# Tuning a nanobody against a bacterial carrier domain

The target is a carrier domain-containing protein from the Terrabacteria group, possibly just one domain of it. Its site spans helices and loops rich in charged and polar side chains.

Target sequence: MTTINEDVFKIVAQVAKKKSEDLNLETRLAEDLMLKSMSKIELAALLENKFNITISNFEIRLPKNIKEIIELVQSKIK

Starting nanobody: DVQLVESGGGLVQAGGSLGLSCAASGTIGSIFFVGWYRQAPGKQREMVATSNSSGGALYADSAKGRFTISRDNAKNTVYLQMNSLKPEDTAVYYCNYDIIIGSRSSTDYWGQGTQVTVSS

Modelled complex:
Amino acid sequence: MTTINEDVFKIVAQVAKKKSEDLNLETRLAEDLMLKSMSKIELAALLENKFNITISNFEIRLPKNIKEIIELVQSKIK
Amino acid sequence: DVQLVESGGGLVQAGGSLGLSCAASGTIGSIFFVGWYRQAPGKQREMVATSNSSGGALYADSAKGRFTISRDNAKNTVYLQMNSLKPEDTAVYYCNYDIIIGSRSSTDYWGQGTQVTVSS
């Protein structure tokens, strides 16, 4: 049984080439993980596939940290 | 523990405006995500507007240009200004307050809802 949070941590870790265990809710996408626009497009695609949701290029640019990614995903599922 | 109290719902004519508020008490932590969701009879609950922890706002397509989410962090209150209301906006509106409780953990709270009814 895997929570939404755990799945998001794993996906972000995959895109950022980090270990999931090293990430937390306040980890910043740009400043801490150095994620660029192409990596955010990849991130959106992985999240869409995992959760069966739609995330636009505009929407994926709003989150600044992992908590905000989780909340974007939850907003589409809630 | 956090308790949420929604207010501002009611009956309004199409084209009118309503302001919803959601006051949180017993807030834990200083970083939170807030949102407004709605559920019409026989339909699934849908997102209307959210404000992330950085203040960025996201709106459902049906709400863009008509609704505005805002927050007053000093009062732990989130608002939804709804303009140009349509009968399709009729629903129970819920606020959702999501807070960090650990380095990798968060939890959310839901209000009991406030009814918005838009007559033609």

Residues are numbered sequentially along each chain, not by an antibody scheme. All structures and effects on binding here were computed, not measured.

At the start, the binder's CDR1 rested on target Glu71, and CDR2 hydrogen-bonded to target Glu68. CDR3 reached the target loop around Leu25 and, with framework residues, surrounded target Lys78.

## Step 1: I31P+S106W

In predicted binding, I31P+S106W was a step backward from the starting design. Binder Ile31 had only grazed target Glu26, and Ser106 target Asn5 and Leu25. The variant could not be placed reliably; proline may have strained CDR1, or tryptophan may have lacked room.

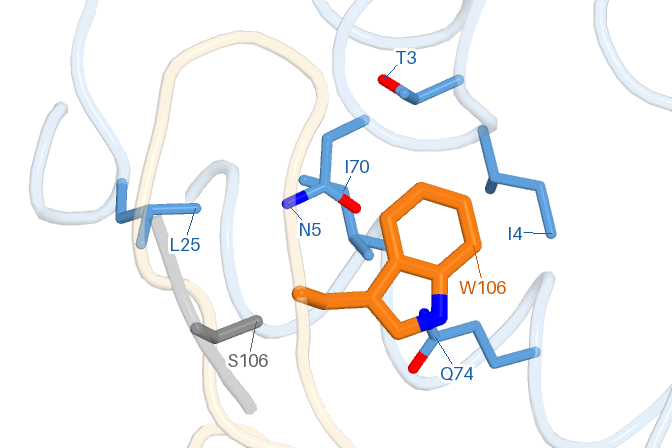
S106W near target Asn5, Leu25 and Gln74, with the old side chain gray, the new one orange and target residues blue. Dashes in these pictures mark polar contacts in a single prediction; the discussion ignores those that don't recur across predictions.

## Step 2: R104K+S106D

The R104K+S106D variant's affinity was estimated to be lower than the starting design's. Binder Arg104 had lain against target Phe9 and Asn24 and hydrogen-bonded to the backbone of Ser20 and Leu23. No dependable pose emerged. Lysine keeps the charge but may not replace arginine's broad, hydrogen-bonding tip.

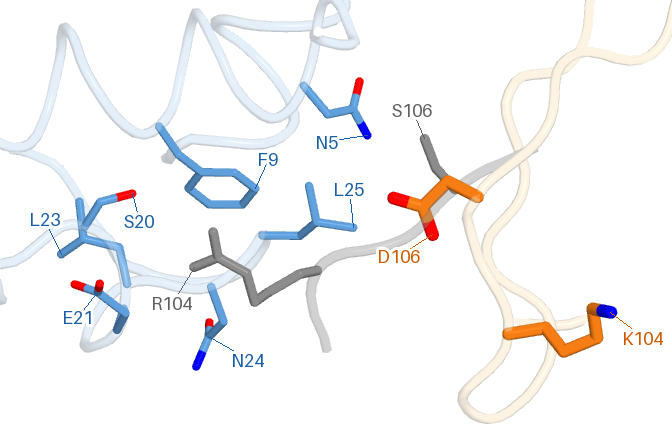
R104K+S106D near target Asn5, Phe9, Ser20 and Leu23.

## Step 3: S54D+R104W

For S54D+R104W, predicted affinity fell relative to the start, and the pose was uncertain. Binder Ser54 had hydrogen-bonded to target Glu68, which an aspartate might repel. Tryptophan was also unlikely to reproduce Arg104's bonds to the target backbone.

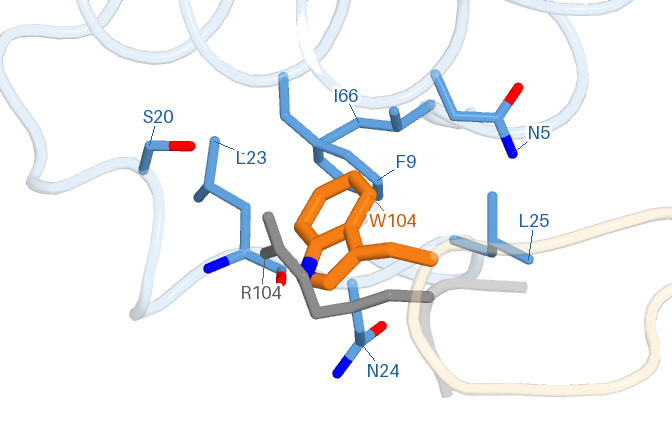
R104W near target Phe9, Ser20, Leu23 and Asn24.

## Step 4: G102P

G102P was a predicted loss for binding, so the starting design stayed. Binder Gly102 had only brushed target Leu25, and the variant had no clear pose. Contacts explain little here, but CDR3 may need glycine's flexibility.

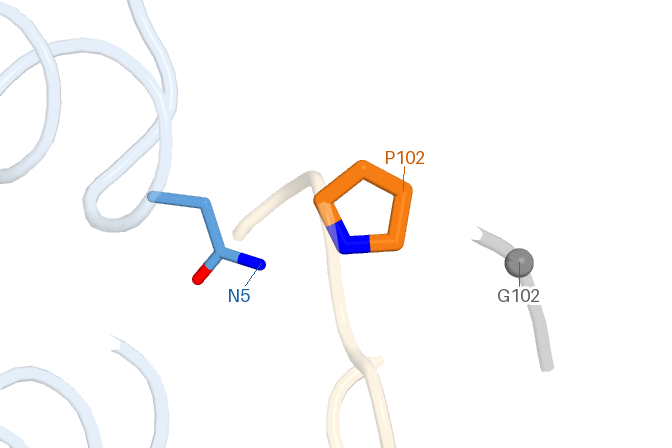
G102P near target Asn5.

## Step 5: F33L+D98S

With F33L+D98S, the binder was predicted to outbind the start, making this the best design so far. Leu33 kept phenylalanine's contact with target Glu71 and added Gln74. Ser98 hydrogen-bonded to target Lys78, which aspartate had hardly reached.

Elsewhere, binder Thr50 met target Ser75, binder Asn52 met target Glu71, and binder Ser106 hydrogen-bonded to target Gln74. The smaller side chains may together have let the binder settle against this helix.

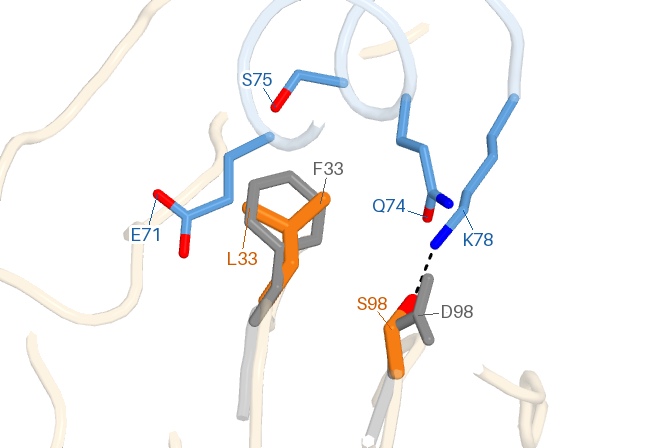
F33L+D98S with target Glu71, Gln74, Ser75 and Lys78.

## Step 6: S103R

S103R was expected to improve binding and was carried forward. By this point, binder Ser103 only skimmed target Leu25. Arginine paired backbone to backbone with that residue and leaned on target Asn24, suggesting that its long side chain steadied CDR3 against the loop.

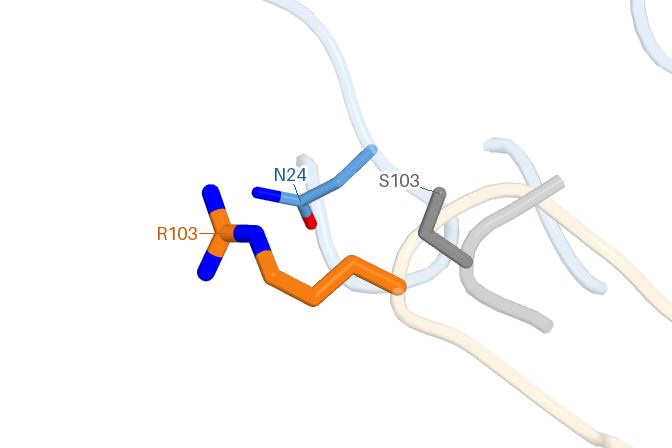
S103R beside target Asn24.

## Step 7: F32N+S53R

In modelled binding, F32N+S53R was a large step backward from the best design so far. Binder Phe32 had covered target Lys67, Ile70 and Glu71, while Ser53 had hydrogen-bonded to target Glu71. Losing either the nonpolar cover or serine's close fit could explain why no convincing pose remained.

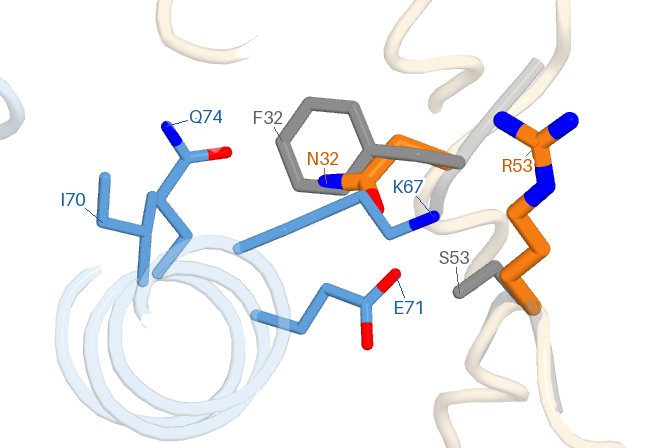
F32N+S53R near target Lys67, Ile70 and Glu71.

## Step 8: L33N+R103T

The L33N+R103T variant's affinity was estimated to be far below that of the best design so far, with its placement unresolved. Polar asparagine may have been a poor stand-in for Leu33 against target Glu71 and Gln74. Short, branched threonine may have lost Arg103's hold on target Asn24.

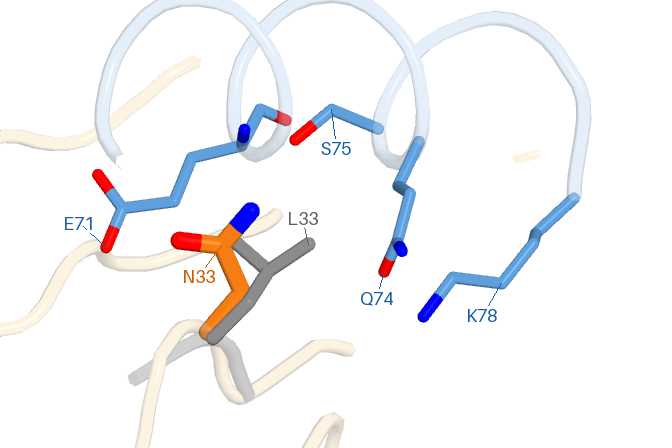
L33N near target Glu71, Gln74 and Ser75.

## Step 9: N52D+S98T

For N52D+S98T, predicted affinity fell sharply, leaving no trustworthy pose. Binder Asn52 had rested on target Glu71, so aspartate probably brought like charges together. Threonine's extra methyl might also have disturbed Ser98's hydrogen bonds to target Gln74 and Lys78.

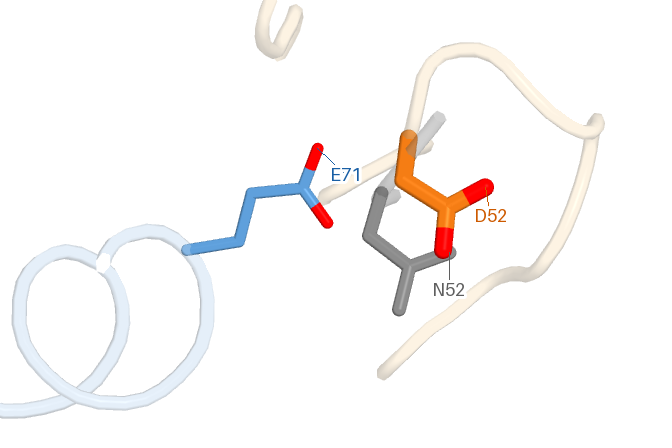
N52D beside target Glu71.

## Step 10: F32L+S105D

F32L+S105D was a computed gain for binding, and both substitutions were kept. Leu32 held on to target Lys67 and Glu71 but gave up Ile70. Asp105, like serine before it, only grazed target Asn5 and Leu25.

Binder Leu33 gained contact with target Ser75, and binder Asp108 nestled against target Lys78, which lost its hydrogen bond to binder Ser98. This repacking may have helped, though neither substitution can be credited alone.

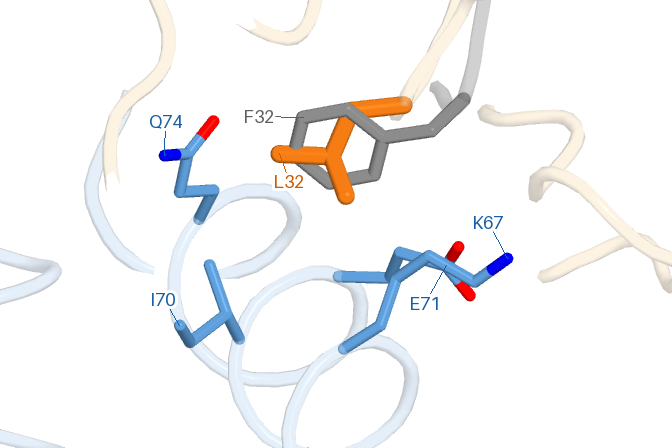
F32L with target Lys67, Ile70 and Glu71.

## Step 11: R103I+R104M

With R103I+R104M, the binder was predicted to badly underperform the best design so far. Ile103 lost the contact with target Asn24 and the backbone pairing with Leu25. Met104 touched target Glu6 and Phe9, but lacked arginine's salt bridge to Glu6 and its hydrogen bonds to Asn5, Ser20 and Leu23. Nonpolar contact apparently could not replace that network.

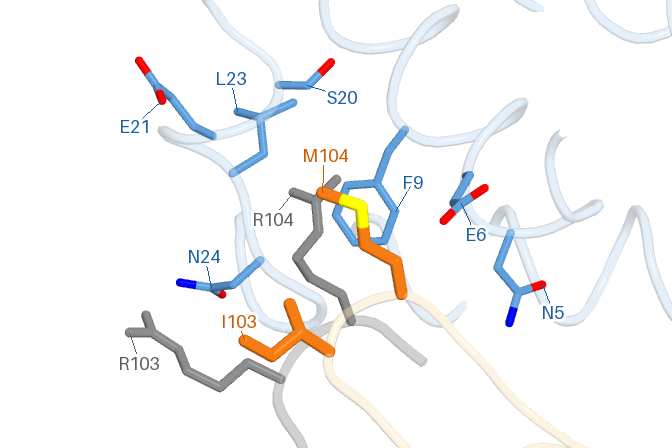
R103I+R104M with target Glu6, Phe9, Ser20 and Asn24.

## Step 12: N52F+S106T

N52F+S106T was expected to weaken binding and was dropped. Phe52 touched target Ser75 as well as Glu71, and Thr106 preserved serine's hydrogen bonds to target Asn5 and Gln74. The cost may have arisen elsewhere: binder Leu33 left target Gln74 and Ser75, and binder Ser54 lost its hydrogen bond to target Glu68.

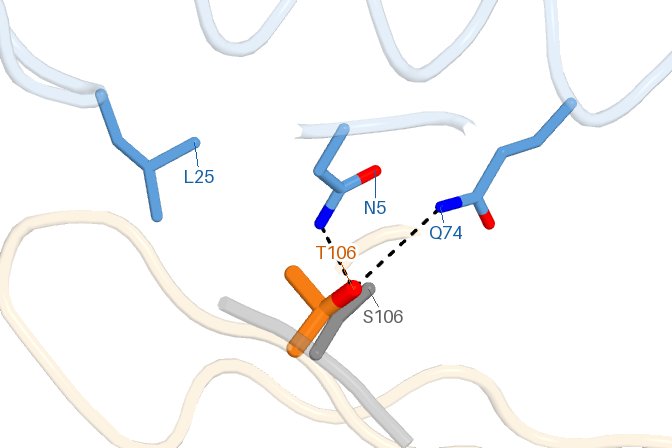
S106T with target Asn5, Leu25 and Gln74.

## Step 13: S106L+D108Y

In predicted binding, S106L+D108Y was a major setback, with no settled pose. Leucine's side chain cannot hydrogen-bond to target Asn5 and Gln74 as binder Ser106 had, and tyrosine cannot make Asp108's salt bridge to target Lys78. Either loss could have mattered.

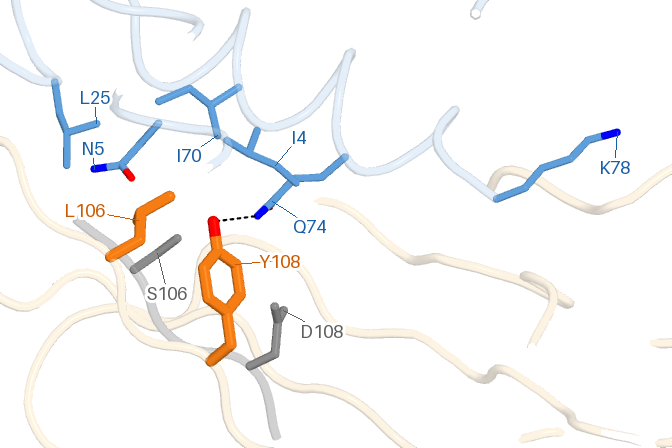
S106L+D108Y near target Asn5, Gln74 and Lys78.

## Step 14: R103K+S106Y

The R103K+S106Y variant's affinity was estimated to be much lower than that of the best design so far, and its pose was doubtful. Lysine kept the charge of binder Arg103, though not its shape. Tyrosine may have been too large for serine's place between target Asn5 and Gln74.

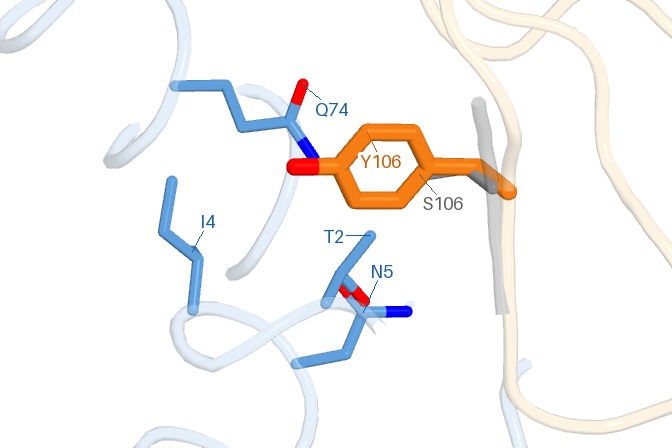
S106Y near target Ile4, Asn5 and Gln74.

## Step 15: N52F+G102S

For N52F+G102S, computed affinity dropped steeply. Phe52 reached beyond target Glu71 to Leu62 and Leu72, while Ser102 made no lasting contact. Binder Leu33 left target Gln74, and binder Arg104 traded hydrogen bonds with target Asn5 and Leu23 for contacts with Thr3 and Glu6. Replacing glycine may have reshaped CDR3.

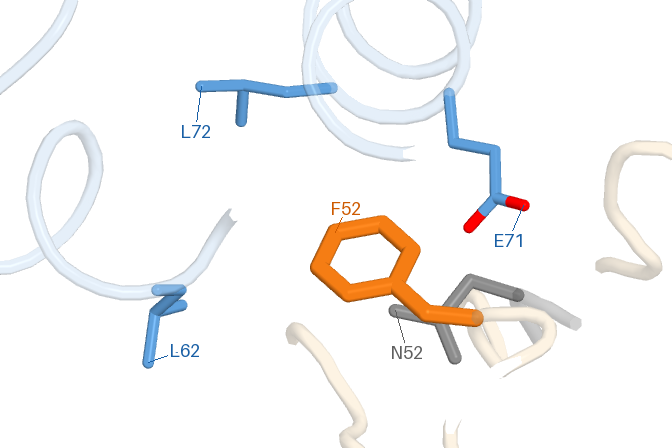
N52F with target Leu62, Glu71 and Leu72.

## Step 16: N52F+S98L

N52F+S98L was a predicted gain for binding and became the best design so far. Phe52 lay across target Glu71 and Ser75, Leu98 replaced serine's hydrogen bond to target Gln74 with packing, and binder Leu33 added a backbone hydrogen bond to target Glu71.

A snugger fit on the helix seemingly outweighed the losses: binder Thr50's contact with target Ser75, Ser54's hydrogen bond to target Glu68 and Arg104's salt bridge to target Glu6. Since N52F had fared poorly in other pairings, its partner probably mattered.

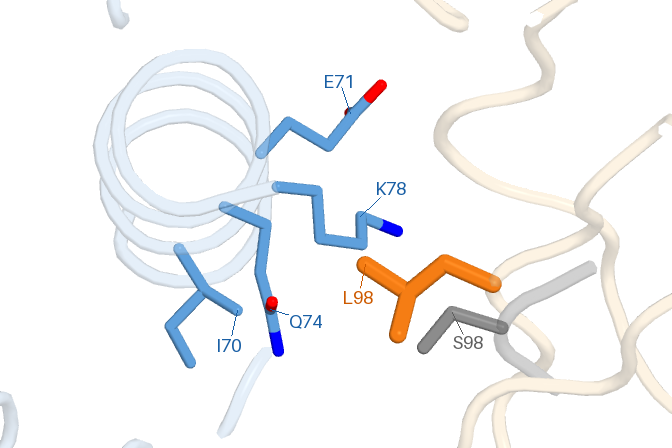
S98L with target Ile70, Glu71, Gln74 and Lys78.

## Step 17: S53K+R103I

With S53K+R103I, the binder was predicted to trail the best design so far by a wide margin. Lys53 lost serine's hydrogen bonds to target Glu71 despite its complementary charge. Ile103 kept the backbone pairing with target Leu25 but left Asn24. Binder Leu33 also lost much of its grip on the helix, perhaps displaced by the longer lysine.

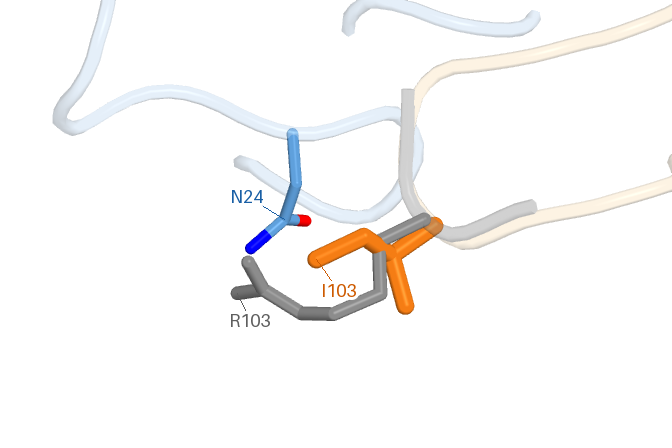
R103I beside target Asn24.

## Step 18: F52L+R103N

F52L+R103N was expected to weaken binding greatly. Asn103 preserved arginine's contacts with target Asn24 and Leu25, but Leu52 scarcely reached target Glu71. Binder Leu33 lost its hydrogen bond to target Glu71 and its contacts with Gln74 and Ser75, hinting that the aromatic ring had supported this patch.

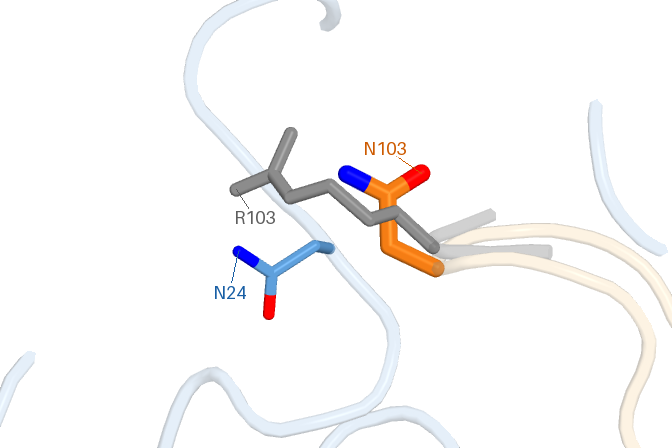
R103N beside target Asn24.

## Step 19: S106R

In modelled binding, S106R was a long step backward from the best design so far. Binder Ser106 had hydrogen-bonded to target Asn5, and the variant could not be positioned with confidence. Arginine was probably too bulky for the space.

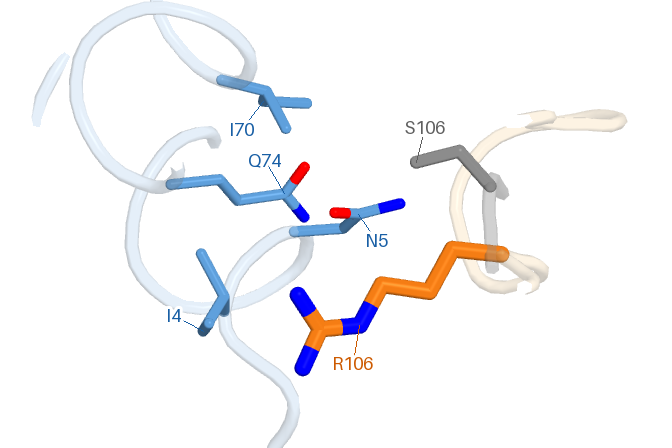
S106R near target Ile4, Asn5, Ile70 and Gln74.

## The final design

The best design overall came from step 16 and was predicted to bind far better than the start. Its net changes were F32L+F33L+N52F+D98L+S103R+S105D.

Final sequence: DVQLVESGGGLVQAGGSLGLSCAASGTIGSILLVGWYRQAPGKQREMVATSFSSGGALYADSAKGRFTISRDNAKNTVYLQMNSLKPEDTAVYYCNYLIIIGRRDSTDYWGQGTQVTVSS

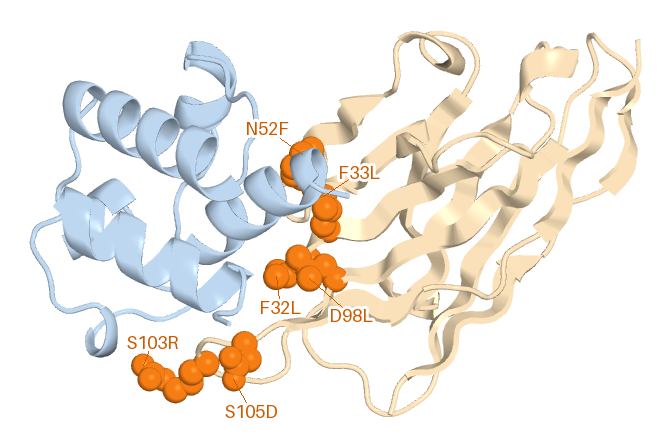
The final complex, with the target pale blue, the binder pale orange and side chains that differ from the start as orange spheres.

## What this target wants from a binder

Along the target helix from Lys67 to Ser75, the predictions favored nonpolar packing: leucines at binder positions 32, 33 and 98, with phenylalanine at 52. These arrived in paired substitutions, so the evidence supports them as a set. They probably suit this polar helix because lysine, glutamate and glutamine offer hydrocarbon stems to lean on.

Around that patch, the favored contacts were largely polar. Binder Ser53 hydrogen-bonded to target Glu71, and Ser106 to target Asn5. Binder Arg103 and Arg104 held the target loop around Asn24, while binder Tyr37, Asn96 and Asp108 met target Lys78 with packing, a hydrogen bond and a salt bridge.

Single substitutions argued against proline at binder position 102 and arginine at 106, and every other variant that replaced Gly102 or Ser106 also fared worse. More tentatively, the predictions disfavored replacing Arg104 or Asp108, putting asparagine at 32 or 33, lengthening the side chain at 53, or placing acids beside target Glu68 and Glu71.